Q: The target is the hemerythrin-like protein PA1673 from Rhodospirillales, possibly just one domain of it: MAIAWEETLKVGDIEIDADHKELIGLINDFEAKAKAPEGVDKHVIQVTLERLQLYAYDHFAREEYIQAVAKYDGLEENKRQHAALRKTLGDYIAKFNAGEYADLKVAAGEMSGFLNHWLMNHILETDLKMKGKMKVEQWR

The starting binder is a nanobody: DVQLQESGGGLVQAGGSLRLSCAASGSKLSLFIVGWWRQAPGKEREFVARIDSRGRTKLADSVKGRFTISIDSAENTLALQMNRLKPEDTAVYYCFAYRGDMYWGQGTQVTVSS

In silico complex, binder last:
Amino acid sequence: MAIAWEETLKVGDIEIDADHKELIGLINDFEAKAKAPEGVDKHVIQVTLERLQLYAYDHFAREEYIQAVAKYDGLEENKRQHAALRKTLGDYIAKFNAGEYADLKVAAGEMSGFLNHWLMNHILETDLKMKGKMKVEQWR
Amino acid sequence: DVQLQESGGGLVQAGGSLRLSCAASGSKLSLFIVGWWRQAPGKEREFVARIDSRGRTKLADSVKGRFTISIDSAENTLALQMNRLKPEDTAVYYCFAYRGDMYWGQGTQVTVSS
């Protein structure tokens, strides 16, 4: 099920909110490709995952920098969660690229479900805690 | 760890140009979020520009269209090209690098005369 961007997901920083909107779009795009009725293409999945991975890692670094400049007291917990996601996503992509799956469509569907659940929970339960604690653009 | 050293500051007339450089040692700048902050007399430090490890840039609204930030990976230096300078750009300019911790240079003075 595609994730809709909504104003209630905003944490109040223009740059972070734009990143979150882009990440949701990339996850929705991946889900569409993993559930394509014409069949799942391994190369398309690989390119899509690589794009998502690069953007996610870039977003993590940017969010951490913004939090560091703002002296946000949740920075270290956020770094820990980012590191955990980076490891899990990296491991999934490595296994997928190596063909370590019984069925391509099942593997893509599992990764889609993981990305949807894990990343969105991170936004909803961790990043939204920044709301009201980070003034827009004033501390960069 | 990274060590940062700014250069290129000086006195320039309004409307003029200046190019700041920040030499880095100890680590490659391409691994960091890098940029510039400035501090005018009696004011707090304010953001000027940054570039991330993917080459994406952000500039403060007050300098957009006038300043350009870039990295020379071969020389491991960060540059700030400042055009159409105004008296309100007068400040000490600090180079910074961030990767888990924040690192600062010692600053270079830019003075824009009217």

How does it sit?

A: The structures are predicted and the binding outcomes are computed from them, so nothing here is measured. Numbering runs sequentially along each chain, not by an antibody scheme.

The nanobody lies against a mostly helical surface. Its I33 in CDR1, R50 in CDR2, and F96, Y98 and M102 in CDR3 gather around target Y65. CDR2 also forms salt bridges, from R50 and K58 to target E15, D52 to target R62, and R56 to target D58. Framework residues W37 and F47 reach the target loop bearing W139 and R140. This design is the current lead until a mutant betters it.

Q: Is the M102Y mutant predicted to bind worse than the current lead?

A: Yes, far worse. Binder M102 rests against target Y65, and with tyrosine there the complex cannot be placed reliably. A flexible methionine may fit where a rigid, polar-tipped ring does not.

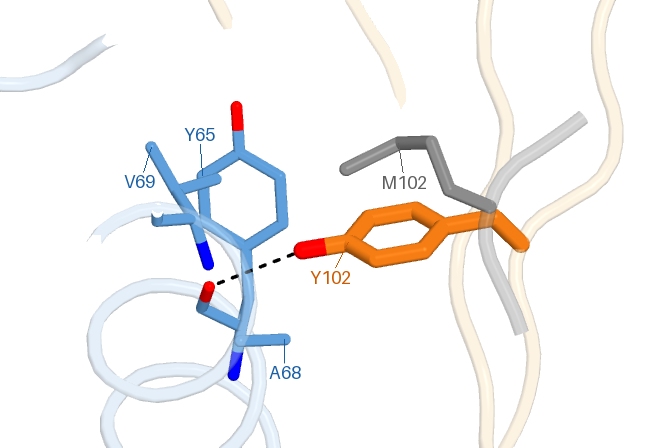
M102Y near target Y65, A68 and V69, with the old side chain gray, the new one orange and the target's residues blue. Only one of the repeated predictions is pictured each time, with dashes for its possible hydrogen bonds; a bond that most other predictions lack is treated as absent in the text.

Q: In what direction, if any, would F96W move predicted binding?

A: Downward. Binder F96 also lies against target Y65. The mutant has no dependable modelled arrangement, so it is only an inference that tryptophan is too bulky for this spot.

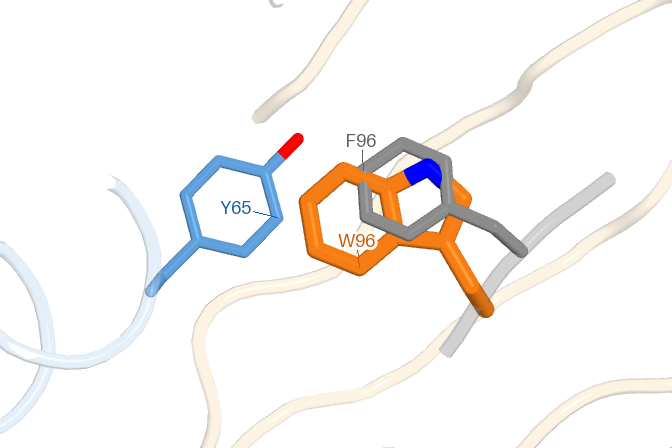
F96W beside target Y65.

Q: Where is R50I predicted to land relative to the current lead?

A: Below it. Binder R50 pairs with target E15 and leans on Y65, though it also sits near the positive R140. Isoleucine removes that possible repulsion but cannot form the salt bridge, and the mutant's placement is uncertain.

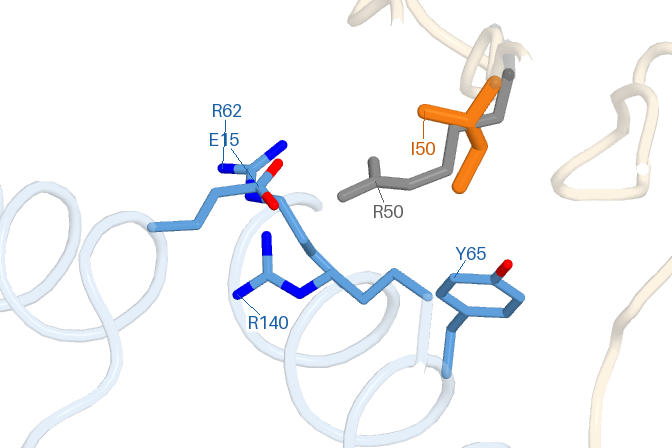
R50I laid onto the earlier design's pose, with target E15, R62, Y65 and R140.

Q: Would R50L be expected to tighten or loosen the grip?

A: Loosen it. Again no trustworthy binding geometry emerges. A differently shaped hydrocarbon also falls short, which suggests the position needs arginine's charge or reach.

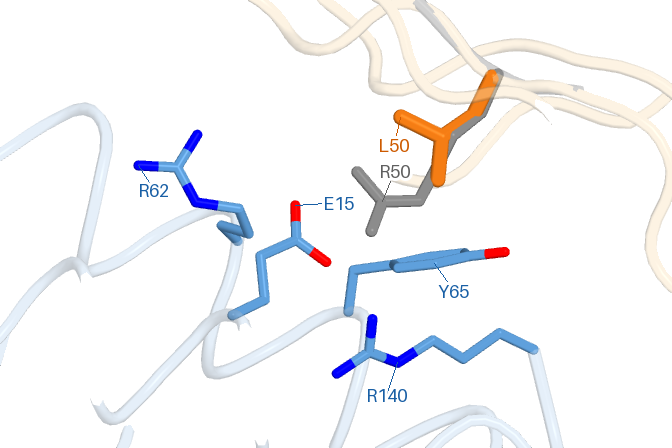
R50L laid onto the earlier design's pose, with target E15, R62, Y65 and R140.

Q: Does Y98L bind worse than the current lead in the predictions?

A: Yes. Binder Y98 spreads across target E64, Y65 and A68, whereas the leucine mutant has no clear docking position. Leucine probably cannot cover that stretch of helix as a flat ring does.

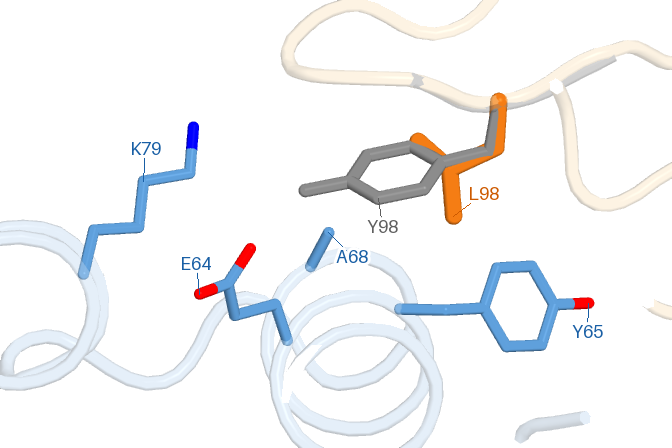
Y98L laid onto the earlier design's pose, with target E64, Y65, A68 and K79.

Q: Which way, if at all, does R54L shift computed binding?

A: Upward, so it becomes the current lead. Binder R54 touches target D58 without forming a salt bridge. Leucine keeps that contact and adds the target's own L54 and Y55, a hydrophobic patch that plausibly suits it better. Elsewhere, binder R50 gains a hydrogen bond to the backbone of target R140, while binder I33 and D52 settle against target R62 and D58, respectively.

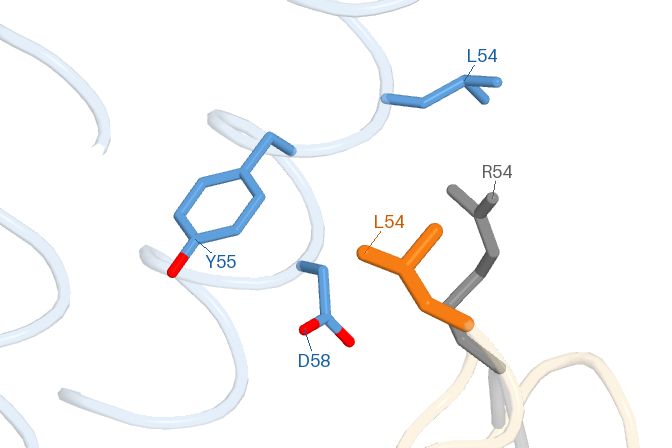
R54L with the target's L54, Y55 and D58.

Q: Where does G100P rank against the current lead in predicted binding?

A: Below it. The backbone hydrogen bond from binder G100 to target K79 survives with proline. Binder R56 gains a salt bridge to target D19, but binder R50 loses its bond to the R140 backbone. Proline may constrain CDR3 awkwardly, though the local contacts do not explain the drop.

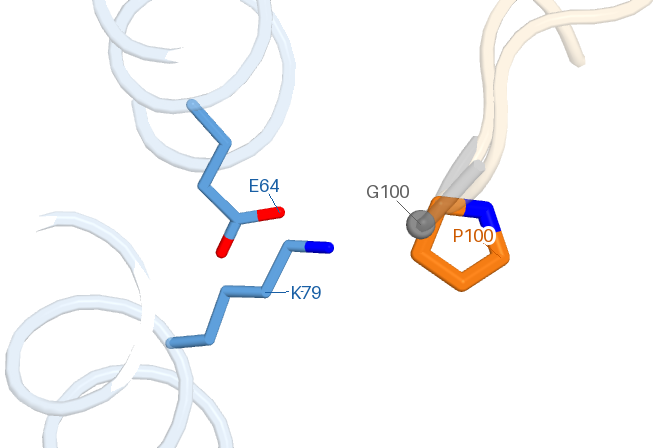
G100P near target E64 and K79.

Q: Should D52G tighten or loosen the modelled grip?

A: Neither, likely. Binder D52 bridges to target R62 but also presses against the negative D58. Glycine drops both charge interactions and only grazes D58, so attraction and repulsion may cancel. Binder R56 again picks up target D19. The current lead stands.

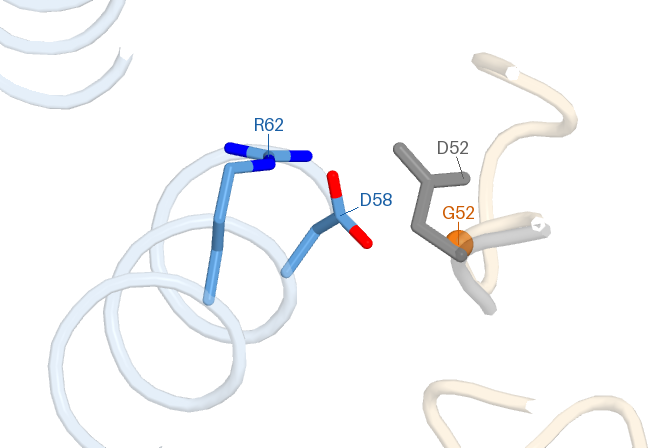
D52G with target D58 and R62.

Q: Is K58T a worse predicted binder than the current lead?

A: No, it is about equivalent, and is not kept. In the current lead, binder K58 only brushes target E15 and R140, so there seems little to lose. Threonine just skims E15. Binder R56 gains the bridge to target D19, while binder R50 loses its bond to the R140 backbone.

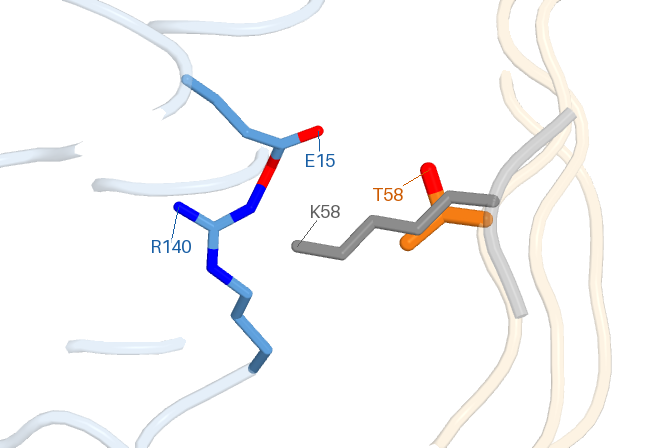
K58T with target E15 and R140.

Q: In what direction, if any, is S53K expected to move binding?

A: It stays about level, leaving the current lead in place. Binder S53 hydrogen-bonds to target D58 through both backbone and side chain. Lysine keeps only the backbone bond and forms no salt bridge, and binder D52 stops resting on D58. The serine hydroxyl appears dispensable.

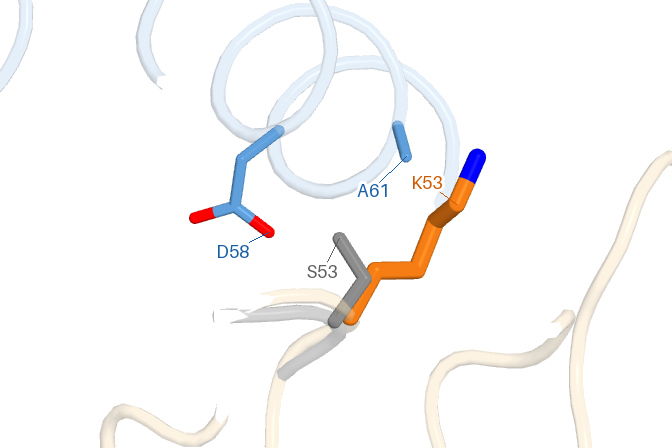
S53K with target D58 and A61.

Q: Where do the predictions place Y98F relative to the current lead?

A: Above it, and it takes over, carrying R54L along. In the design it replaces, binder Y98 hydrogen-bonds to target E64 and lies against E64 and Y65. Phenylalanine gives up the bond but covers A68 as well. Considering the leucine result too, the ring seems to matter more than the hydroxyl.

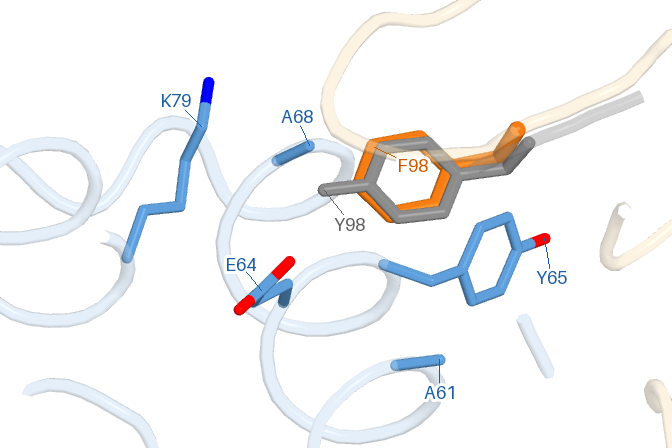
Y98F with target A61, E64, Y65, A68 and K79.

Q: Would F98K tighten or loosen the predicted hold on the target?

A: Loosen it greatly. The binder's ring over target E64, Y65 and A68 is gone, and no convincing complex is modelled. Lysine could in principle pair with E64, but like leucine it lacks the aromatic face this site seems to favor.

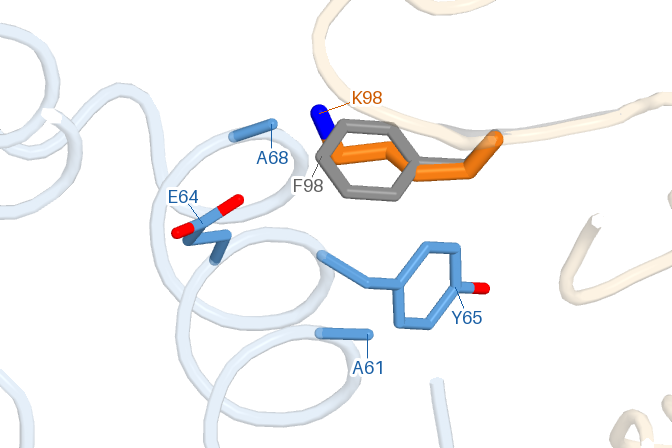
F98K laid onto the earlier design's pose, with target A61, E64, Y65 and A68.

Q: Is R50Y computed to bind worse than the current lead?

A: Yes, by a wide margin. Tyrosine still touches target Y65, but the binder's salt bridge from this position to E15 becomes a hydrogen bond, and the bond to the R140 backbone disappears. Binder K58 now bridges to E15, yet binder F47 loses contact with target W139 and R140. Arginine appears to tie E15 and that loop to the binder in a way none of these neutral replacements can.

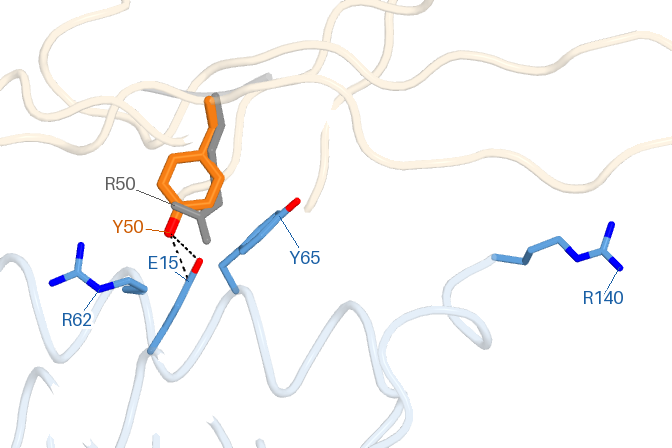
R50Y with target E15, R62, Y65 and R140.

Q: Which way, if any, does S53L take predicted binding?

A: Upward, making it the current lead, with R54L and Y98F retained. Like lysine, leucine keeps the binder's backbone bond to target D58 and loses the side-chain one. It also nestles against target A61, and that nonpolar contact is the likely gain. It evidently outweighs some costs: binder I33 and K58 lose contact with target R62 and E15, respectively, and binder R50 and D52 come close to like charges on the target.

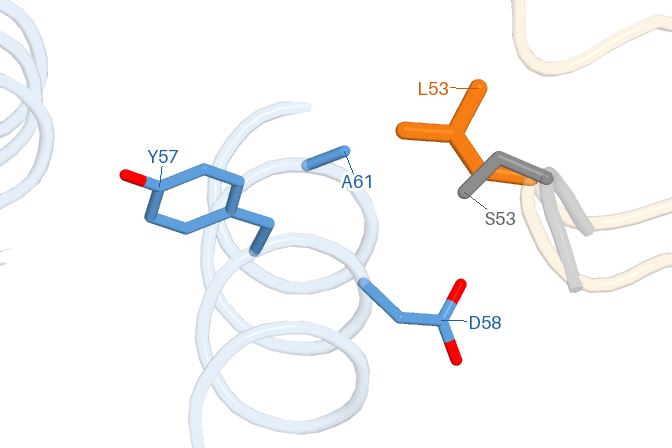
S53L with target Y57, D58 and A61.

Q: Where is I33L expected to land relative to the current lead?

A: On par, so isoleucine stays. Binder I33 touches target A61 and Y65. Leucine keeps Y65 and trades A61 for R62, while binder L53 adds contact with target D58. It looks like an even exchange between similar side chains.

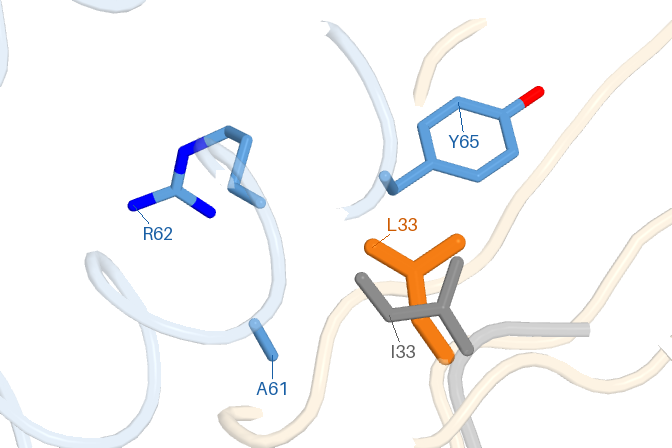
I33L with target A61, R62 and Y65.

Q: Which design comes out best overall?

A: The one with S53L+R54L+Y98F. It is predicted to bind far better than the start, and its interface is modelled with confidence. Its sequence is: DVQLQESGGGLVQAGGSLRLSCAASGSKLSLFIVGWWRQAPGKEREFVARIDLLGRTKLADSVKGRFTISIDSAENTLALQMNRLKPEDTAVYYCFAFRGDMYWGQGTQVTVSS

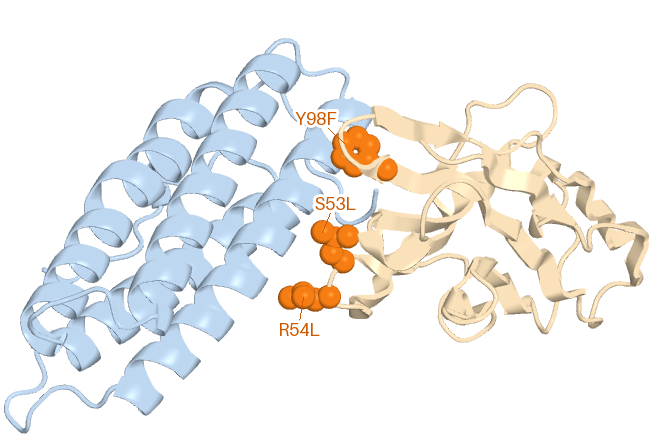
The whole final complex, with the target pale blue, the binder pale orange and the side chains that differ from the start as orange spheres.

Q: What does this target want from a binder?

A: The predictions favor close, largely nonpolar packing around target Y65. That means phenylalanine at binder position 98, with F96 and M102 alongside and either isoleucine or leucine at 33. In CDR2 they favor leucines at 53 and 54, against target A61 and the target's L54, respectively, with the backbone of 53 bonded to target D58.

They also favor arginine at binder position 50, linking target E15, Y65 and the R140 backbone. Binder W37 and F47 extend the interface to target V69 and the loop, though neither is varied here. The charges on binder D52 and K58 seem optional.

They disfavor bulkier rings at binder positions 96 and 102, nonaromatic side chains at 98, proline at 100, and hydrophobic or aromatic replacements for R50.